An arginine stands on one of the helices of the target, a PTS EIIA type-2 domain-containing protein from Lacticaseibacillus, in a site that also takes in exposed leucines and an acidic loop. The binder is a nanobody of 116 residues, numbered sequentially along the chain rather than by an antibody scheme. All structures and binding effects described here are inferred by computation, and none has been observed.

Target sequence: MFALLKKQVLVNVELKDPSELTAIAKVASFAGEKLDLASQTLRSGFLASEASGARIVSGHIALTHASSPDVKKVEVVIVNFDAAIAWGENAQVDTVVGVIVPESADTDAAMQAVLGKLESWKA

Starting binder sequence: EVQLVESGGGLVQAGGSLRLSCAASGSIRSIDFIGWYRQAPGKQRVVVASISNGGSTIYSNSVKGRFTISRDNAKNTVYLQMNSLKPEDTAVYYCWLLDEDDNHYWGQGTQVTVSS

Here is the predicted structure of the unmutated complex.
Amino acid sequence: MFALLKKQVLVNVELKDPSELTAIAKVASFAGEKLDLASQTLRSGFLASEASGARIVSGHIALTHASSPDVKKVEVVIVNFDAAIAWGENAQVDTVVGVIVPESADTDAAMQAVLGKLESWKA
Amino acid sequence: EVQLVESGGGLVQAGGSLRLSCAASGSIRSIDFIGWYRQAPGKQRVVVASISNGGSTIYSNSVKGRFTISRDNAKNTVYLQMNSLKPEDTAVYYCWLLDEDDNHYWGQGTQVTVSS
């Protein structure tokens, strides 16, 4: 199920006004464009994920999720920014990983699978 | 250009209530989200609550059940009703707005201080 995770990657992104909010908006727009999804639904999901608590991986990667009725499988987008972005209370990140989860799927399982893949992909 | 003006902050005892308002003015286009971040002393801004153009609400876990976000579209105003306030809620509260063209705007912030 999650063994065939694919990712869409955007690198060297410049934000005019870097913040958690503008980074989320950019990630949602990229995912919406690449996966033919409504970016507003993704922004809502990513904001809700962050409202429940920031998840920082390897000290510089924010991991966030959104549910979508329009995906059949877990989709992953990775956006790398050209500057550090304040994230949550204390973190600085340069990369946001957005996990788009089918409404029928277990979000926790999807997030764990992506965490495992991130460690493999980083190397 | 959009301008956001917060009001309603102040000093209040723990257990008390405050209502924050954020009035949006200027060339307001389609709003995607409008809401509140807060910045506690020595910390970065974190999300508190938001409401989408469709009326869906989001709350941080720390305020869920105590805070209520609402909006008055006729006045281009969003409100944050804050009940059962705790000293941990002490922060500068910033109104923010994201439009459907990914432009974002921040207010100047309003101080909320909750004393024990």

In the starting model, the target's Arg43 forms salt bridges with the binder's Asp32 and Asp102. The binder's Trp96 rests against the target's Leu21 and Leu47, while framework residues 43, 44 and 46 meet the target loop around Glu89. Each round alters the parent sequence, meaning the best design up to that point.

## Round 1: positions 52 and 96

The variant combining serine 52 to asparagine in CDR2 with tryptophan 96 to leucine in CDR3 shows much poorer predicted binding. Ser52 has no stable contact to lose, whereas Trp96 spans the target's Leu21 and Leu47. The variant cannot be placed on the target reliably. Loss of the broad indole ring is the likelier cause, although the changes are not tested separately.

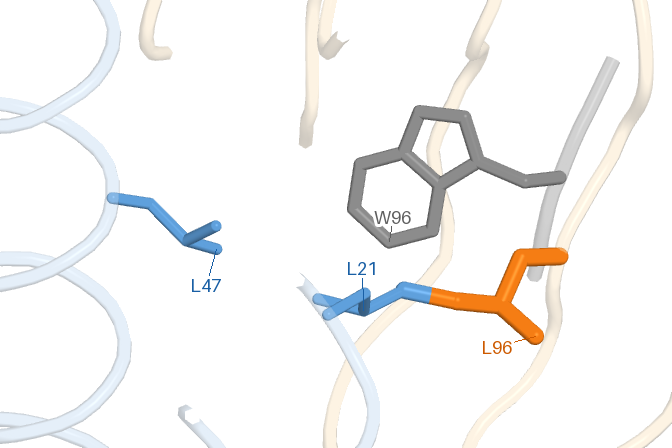
Tryptophan 96 to leucine beside Leu21 and Leu47, with the old side chain in gray, the new one in orange and target residues in blue. Throughout, dashed lines are the polar contacts of just the one model drawn; the discussion ignores those that don't recur across predictions.

## Round 2: position 50

Introduced into this binder, serine 50 to aspartate in CDR2 is a major setback for predicted binding. The serine only grazes the target's Leu47, and with aspartate no credible binding arrangement emerges. A carboxylate next to a leucine may shed water without finding a compensating partner.

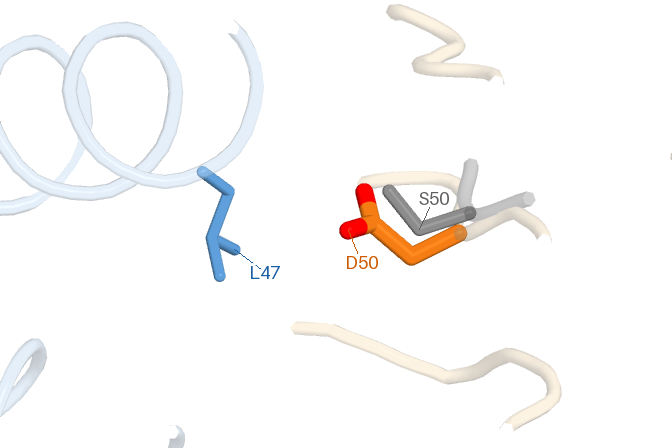
Serine 50 to aspartate, with the target's Leu47.

## Round 3: position 52

For serine 52 to histidine, the computed effect on binding is unfavorable. Neither side chain holds a steady contact with the target. Elsewhere, the binder's Asp32 loses the target's Gln40 and its Asp102 loses a hydrogen bond to Ser29, while its Leu98 gains contact with Arg43. The larger ring may disturb neighboring loops, but the contacts offer no direct explanation.

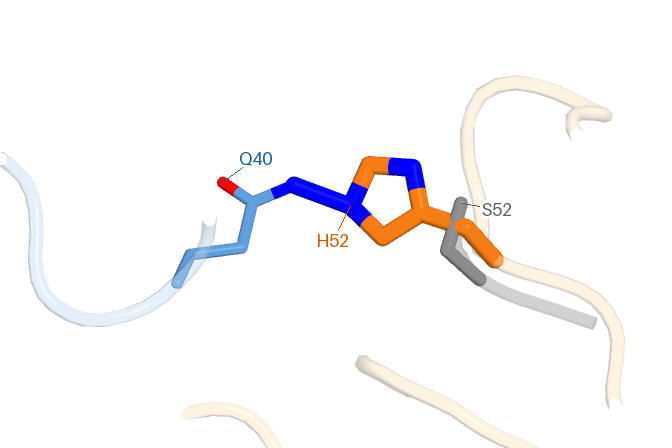
Serine 52 to histidine, with the target's Gln40.

## Round 4: position 59

Relative to the parent sequence, tyrosine 59 to methionine in CDR2 makes the modelled interaction neither stronger nor weaker. Both residues merely brush the target's Ala51, so the aromatic ring appears dispensable. The change is not retained.

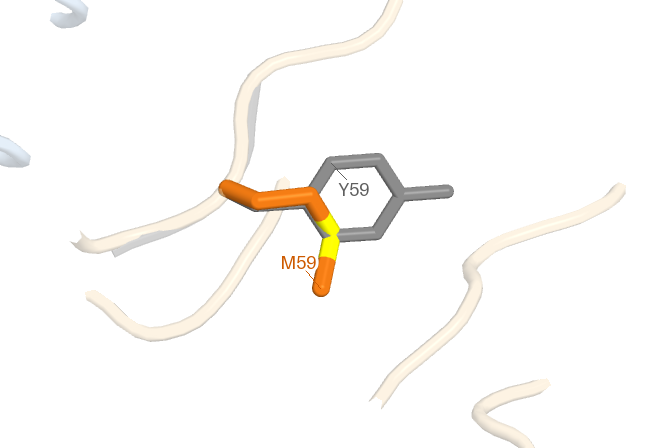
Tyrosine 59 to methionine, with no target residue near enough to be drawn.

## Round 5: positions 33 and 103

Together, phenylalanine 33 to aspartate in CDR1 and asparagine 103 to aspartate in CDR3 are predicted to leave the binder holding the target more tightly. Phe33 lies against the target's Ser44, whereas Asp33 forms a salt bridge with Arg43. Position 103 has no steady partner before or after. The new charge pair plausibly outweighs the loss of hydrogen bonds to the target's Gln40 and Ser29, though neither change is isolated. Both enter the parent sequence.

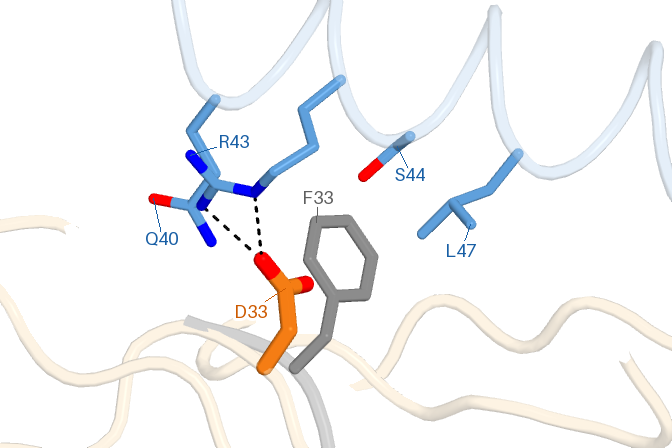
Phenylalanine 33 to aspartate, with the target's Gln40, Arg43, Ser44 and Leu47.

## Round 6: positions 59, 96, 98 and 102

Tyrosine 59 to serine, tryptophan 96 to isoleucine, leucine 98 to glutamine and aspartate 102 to tyrosine jointly push predicted binding sharply downward. In the parent sequence, the three CDR3 residues cover the target's Leu21 and Leu47 and engage Arg43, through packing by Leu98 and a salt bridge from Asp102. The variant has no dependable bound structure. Nonpolar surface and charge are removed at once, so the blame cannot be apportioned.

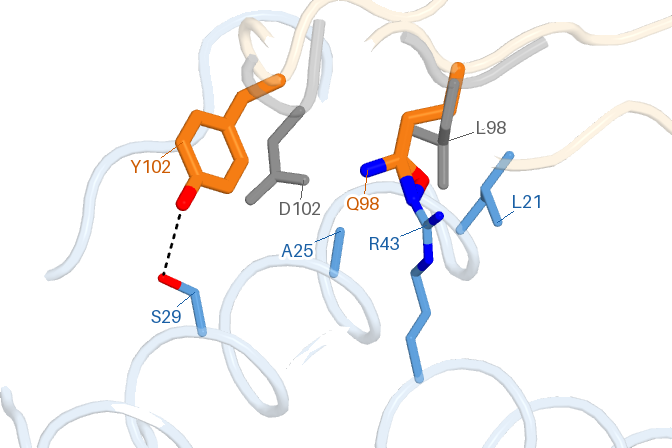
Aspartate 102 to tyrosine and leucine 98 to glutamine, with the target's Leu21, Ala25, Ser29 and Arg43.

## Round 7: positions 33 and 96

The variant carrying aspartate 33 to leucine and tryptophan 96 to asparagine shows far poorer computed binding. Leucine cannot form the salt bridge to the target's Arg43, and a small amide is a poor cover for Leu21 and Leu47. Again no trustworthy complex forms, as with each earlier replacement of Trp96, although all of them come with other changes.

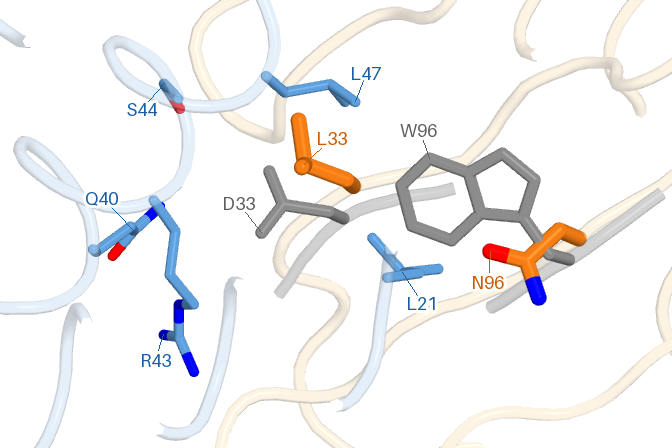
Aspartate 33 to leucine and tryptophan 96 to asparagine, with the target's Leu21, Arg43 and Leu47 among the residues drawn.

## Round 8: positions 33, 50, 52 and 53

Introduced together, aspartate 33 to serine, serine 50 to asparagine, serine 52 to glutamate and asparagine 53 to phenylalanine are a severe setback for modelled binding. Ser33 scarcely reaches the target's Arg43, Phe53 gives up a hydrogen bond to Gln40, and position 50 remains at the fringe of Leu47. Glu52 gains a salt bridge to Arg43 and a hydrogen bond to Ser44. In this combination, supplying the charge from CDR2 apparently does not make up for what is lost.

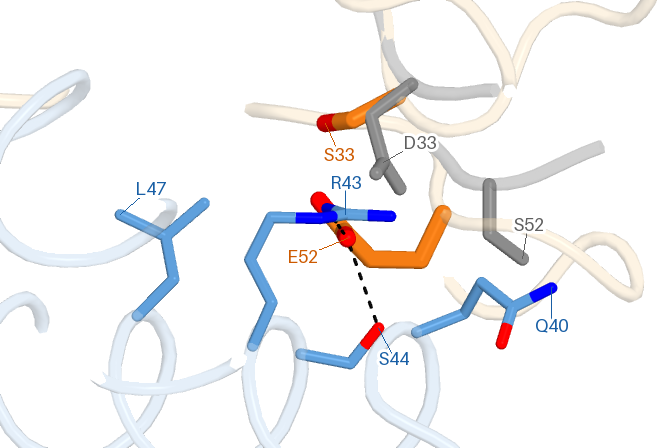
Serine 52 to glutamate and aspartate 33 to serine, with the target's Gln40, Arg43, Ser44 and Leu47.

## Round 9: position 59

The calculation rates tyrosine 59 to histidine as unfavorable for binding. Histidine, like tyrosine and methionine, only skims the target's Ala51. Farther away, the binder's Lys43 loses its packing against the target's Glu89, and its Tyr37 gains contact with Leu21. These shifts do not clearly account for the result.

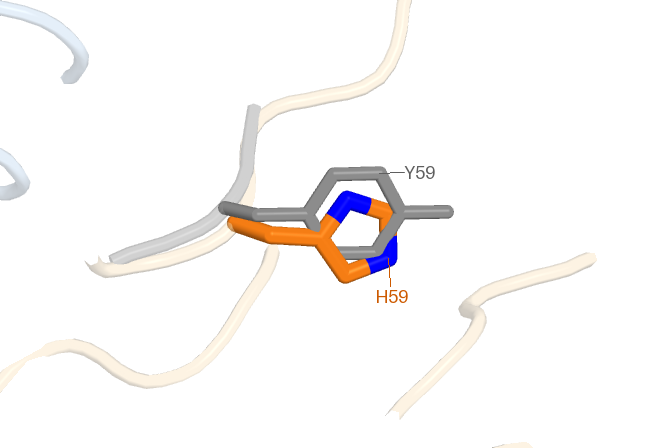
Tyrosine 59 to histidine, with no target residue close enough to appear.

## Round 10: position 53

Compared with the parent sequence, asparagine 53 to phenylalanine in CDR2 leaves the predicted interaction about as strong as before. The hydrogen bond to the target's Gln40 disappears, and the ring finds no lasting partner. That bond therefore seems to contribute little, and this change alone is unlikely to explain round 8. Asn53 stays.

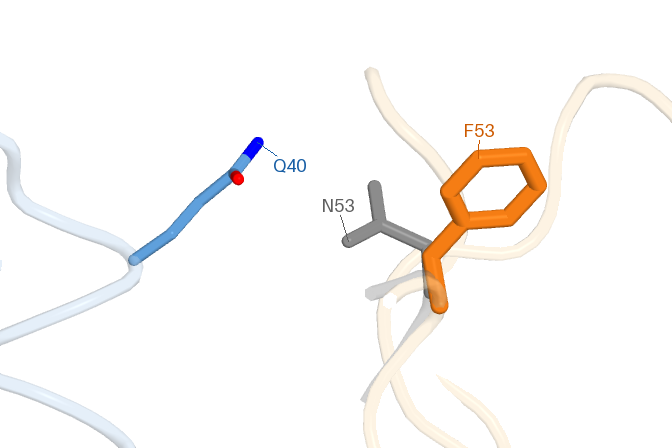
Asparagine 53 to phenylalanine, with the target's Gln40.

## Round 11: positions 52 and 58

Serine 52 to glutamate with isoleucine 58 to threonine, both in CDR2, probably leaves the binder attached less tightly, according to the model. This time Glu52 forms no salt bridge and only approaches the target's Gln40 and Ser44. Ile58 lies across Ser44, Leu47 and Ala48 of the target helix, but threonine keeps only Ala48. Poorer nonpolar coverage and an unpaired charge could both contribute.

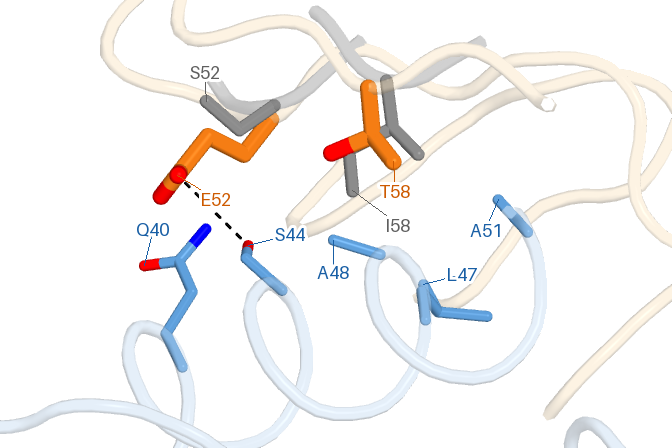
Isoleucine 58 to threonine and serine 52 to glutamate, with the target's Gln40, Ser44, Leu47, Ala48 and Ala51.

## Round 12: positions 33 and 53

Aspartate 33 to threonine and asparagine 53 to leucine drive computed binding steeply downward. Neither new residue keeps a steady contact, so the salt bridge to the target's Arg43 and the hydrogen bond to Gln40 both vanish. The binder's His104 also loses its hydrogen bond to the target's Asp17. Since position 53 tolerates phenylalanine, suspicion falls mainly on the loss of Asp33.

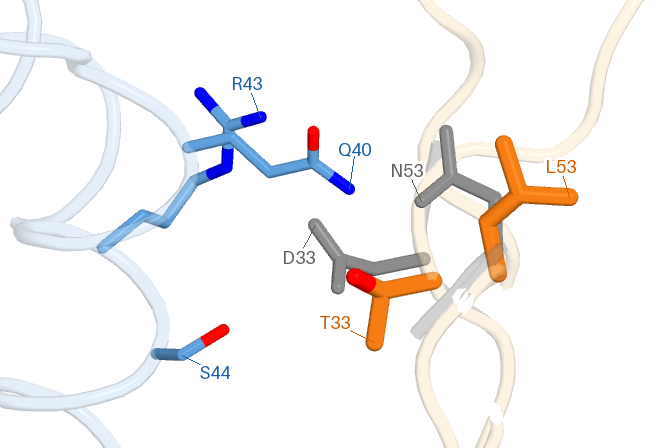
Aspartate 33 to threonine and asparagine 53 to leucine, with the target's Gln40, Arg43 and Ser44.

## Round 13: positions 98 and 102

The variant with leucine 98 to proline and aspartate 102 to glycine shows greatly reduced predicted binding. Pro98 still meets the target's Arg43 but no longer Leu21, and Gly102 has no side chain for a salt bridge. The binder's Asp32 also lets go of Arg43, and its Ile58 slips off Ser44 and Leu47. Proline restricts a backbone while glycine loosens it, so a reshaped CDR3 may underlie these wider losses.

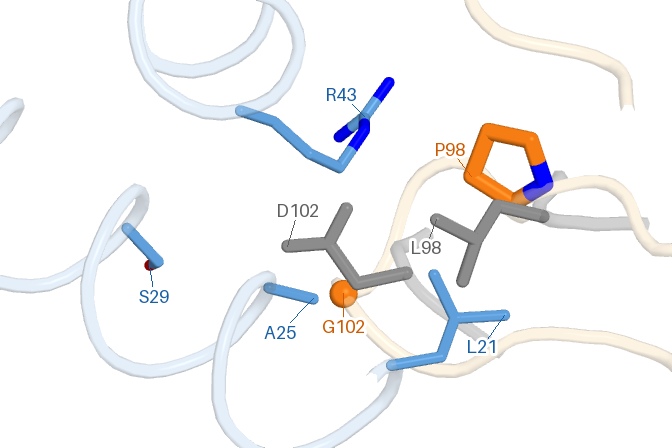
Leucine 98 to proline and aspartate 102 to glycine, with the target's Leu21, Ala25, Ser29 and Arg43.

## Round 14: position 104

In this binder, histidine 104 to leucine in CDR3 is an improvement for predicted binding. Histidine contacts the target's Thr22 and hydrogen bonds to Asp17, whereas leucine leaves Asp17 and settles against Leu21 and Thr22. The binder's Tyr37 also closes on Leu21, and its Asp102 on Ala25. Burying more of the target's nonpolar surface appears to be worth more than the hydrogen bond. Leu104 joins the parent sequence.

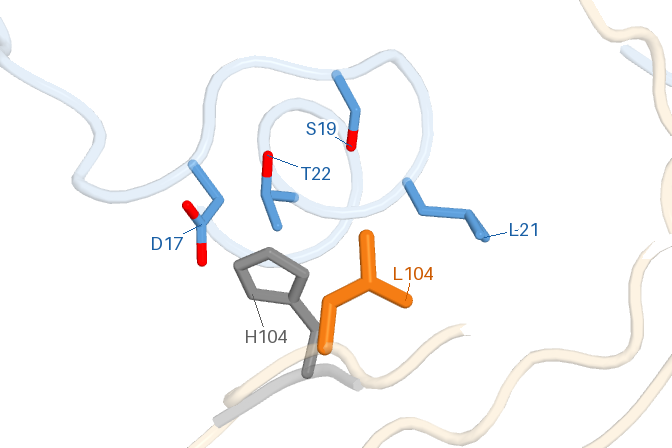
Histidine 104 to leucine, with the target's Asp17, Ser19, Leu21 and Thr22.

## Round 15: position 53

For asparagine 53 to serine, the modelled effect on binding is essentially null. In the current parent sequence Asn53 makes only glancing contact with the target's Gln40, and serine makes no stable contact. Tolerance of both small and large residues suggests a peripheral position. The change is not adopted.

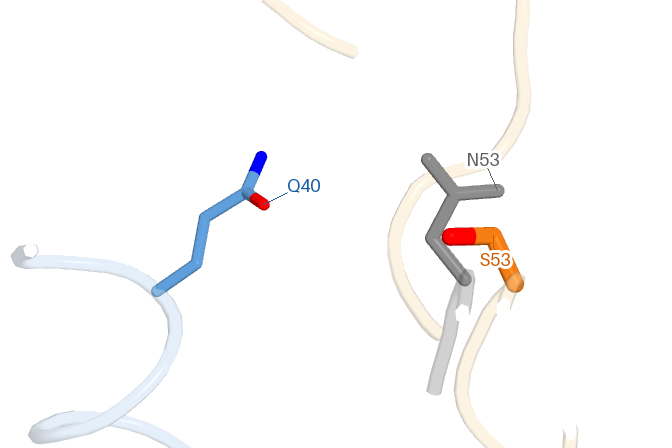
Asparagine 53 to serine, with the target's Gln40.

## Round 16: positions 58 and 103

Relative to the parent sequence, isoleucine 58 to leucine with aspartate 103 to tyrosine makes the predicted interaction weaker. Leu58 keeps the target's Leu47 and Ala48 but loses Ser44, and Tyr103, like the aspartate, hardly reaches Lys16. Salt bridges from the binder's Asp32 to Arg43 and from its Lys43 to Glu89 break, although its Leu98 and Asp99 gain contacts with Arg43. Either the altered branching or the lost negative charge could be responsible.

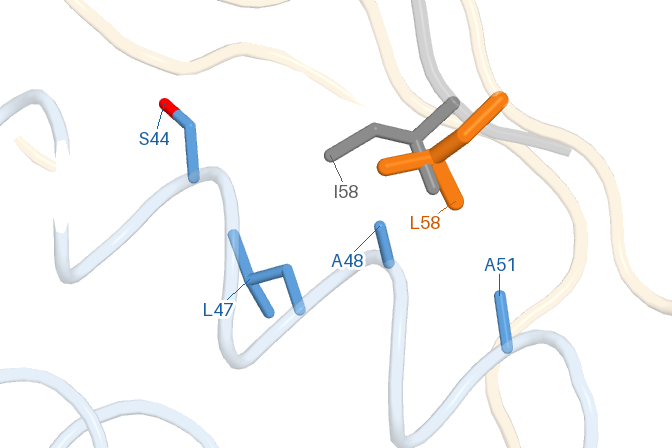
Isoleucine 58 to leucine, with the target's Ser44, Leu47, Ala48 and Ala51.

## Round 17: positions 30, 32, 57 and 58

Serine 30 to glycine and aspartate 32 to asparagine in CDR1, with threonine 57 to leucine and isoleucine 58 to valine in CDR2, are expected to tighten binding. Positions 30 and 57 have no steady target contact in either form. Asn32 trades a salt bridge to the target's Arg43 and a hydrogen bond to Gln40 for packing against Arg43, which the binder's Asp33 now also lies against.

Val58 keeps the target's Leu47 and Ala48 and, like leucine, loses Ser44, so that contact seems expendable. The contacts do not show which change produces the gain, and all four are carried forward.

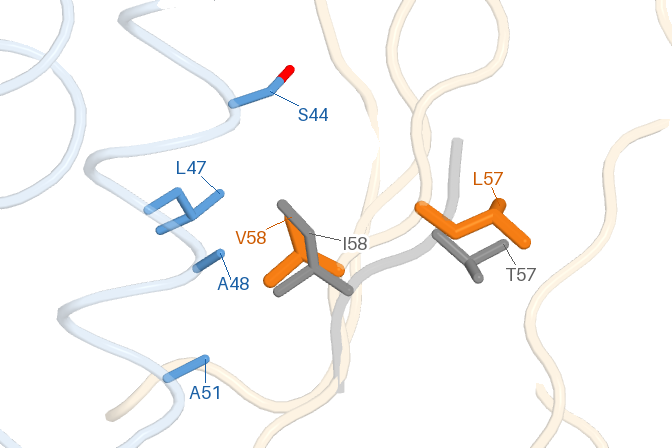
Isoleucine 58 to valine and threonine 57 to leucine, with the target's Ser44, Leu47, Ala48 and Ala51.

## The resulting design

The best design overall combines the changes from rounds 5, 14 and 17. Its predicted binding is far better than that of the starting binder, and its interface is modelled with confidence.

Final binder sequence: EVQLVESGGGLVQAGGSLRLSCAASGSIRGINDIGWYRQAPGKQRVVVASISNGGSLVYSNSVKGRFTISRDNAKNTVYLQMNSLKPEDTAVYYCWLLDEDDDLYWGQGTQVTVSS

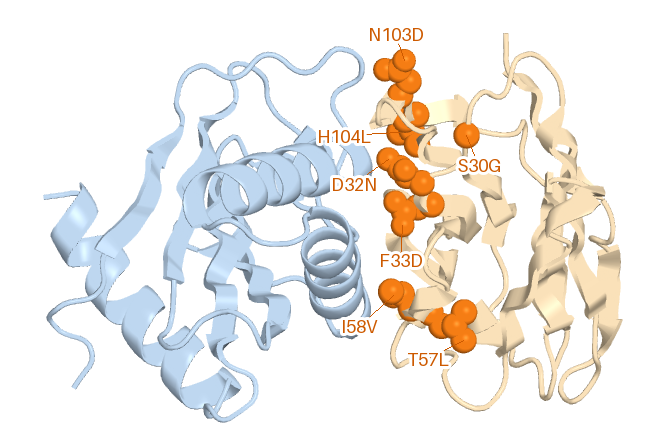
The whole final complex, with the target in pale blue, the binder in pale orange and side chains that differ from the start as orange spheres.

## What this target asks of a binder

The predictions favor an aspartate at binder position 33, paired with the target's Arg43. Every variant that replaces it fares much worse, though always alongside other changes. More acid around Arg43 is not necessarily better: the final model has asparagine at 32, and the binder's Asp102 rests against Ala25 without a salt bridge. Its Asp103 pairs with the target's Lys16.

The predictions also favor nonpolar cover for the target's Leu21 and Leu47. The binder's Trp96 spans both, with Leu104, Tyr37 and Trp106 gathered around Leu21. At position 58, the preferred designs carry a β-branched, nonpolar valine or isoleucine against Leu47 and Ala48. The binder's framework supplies further contacts that no round tests, notably Gln44 hydrogen bonding to the loop around Glu89, and Asn61 to the backbone of Ala51.

Position 53 is permissive, and position 59 accepts methionine but not histidine. The models argue against aspartate at 50, histidine at 52 and, less directly, glutamate at 52. They also disfavor combinations that shrink Trp96 or replace both Leu98 and Asp102.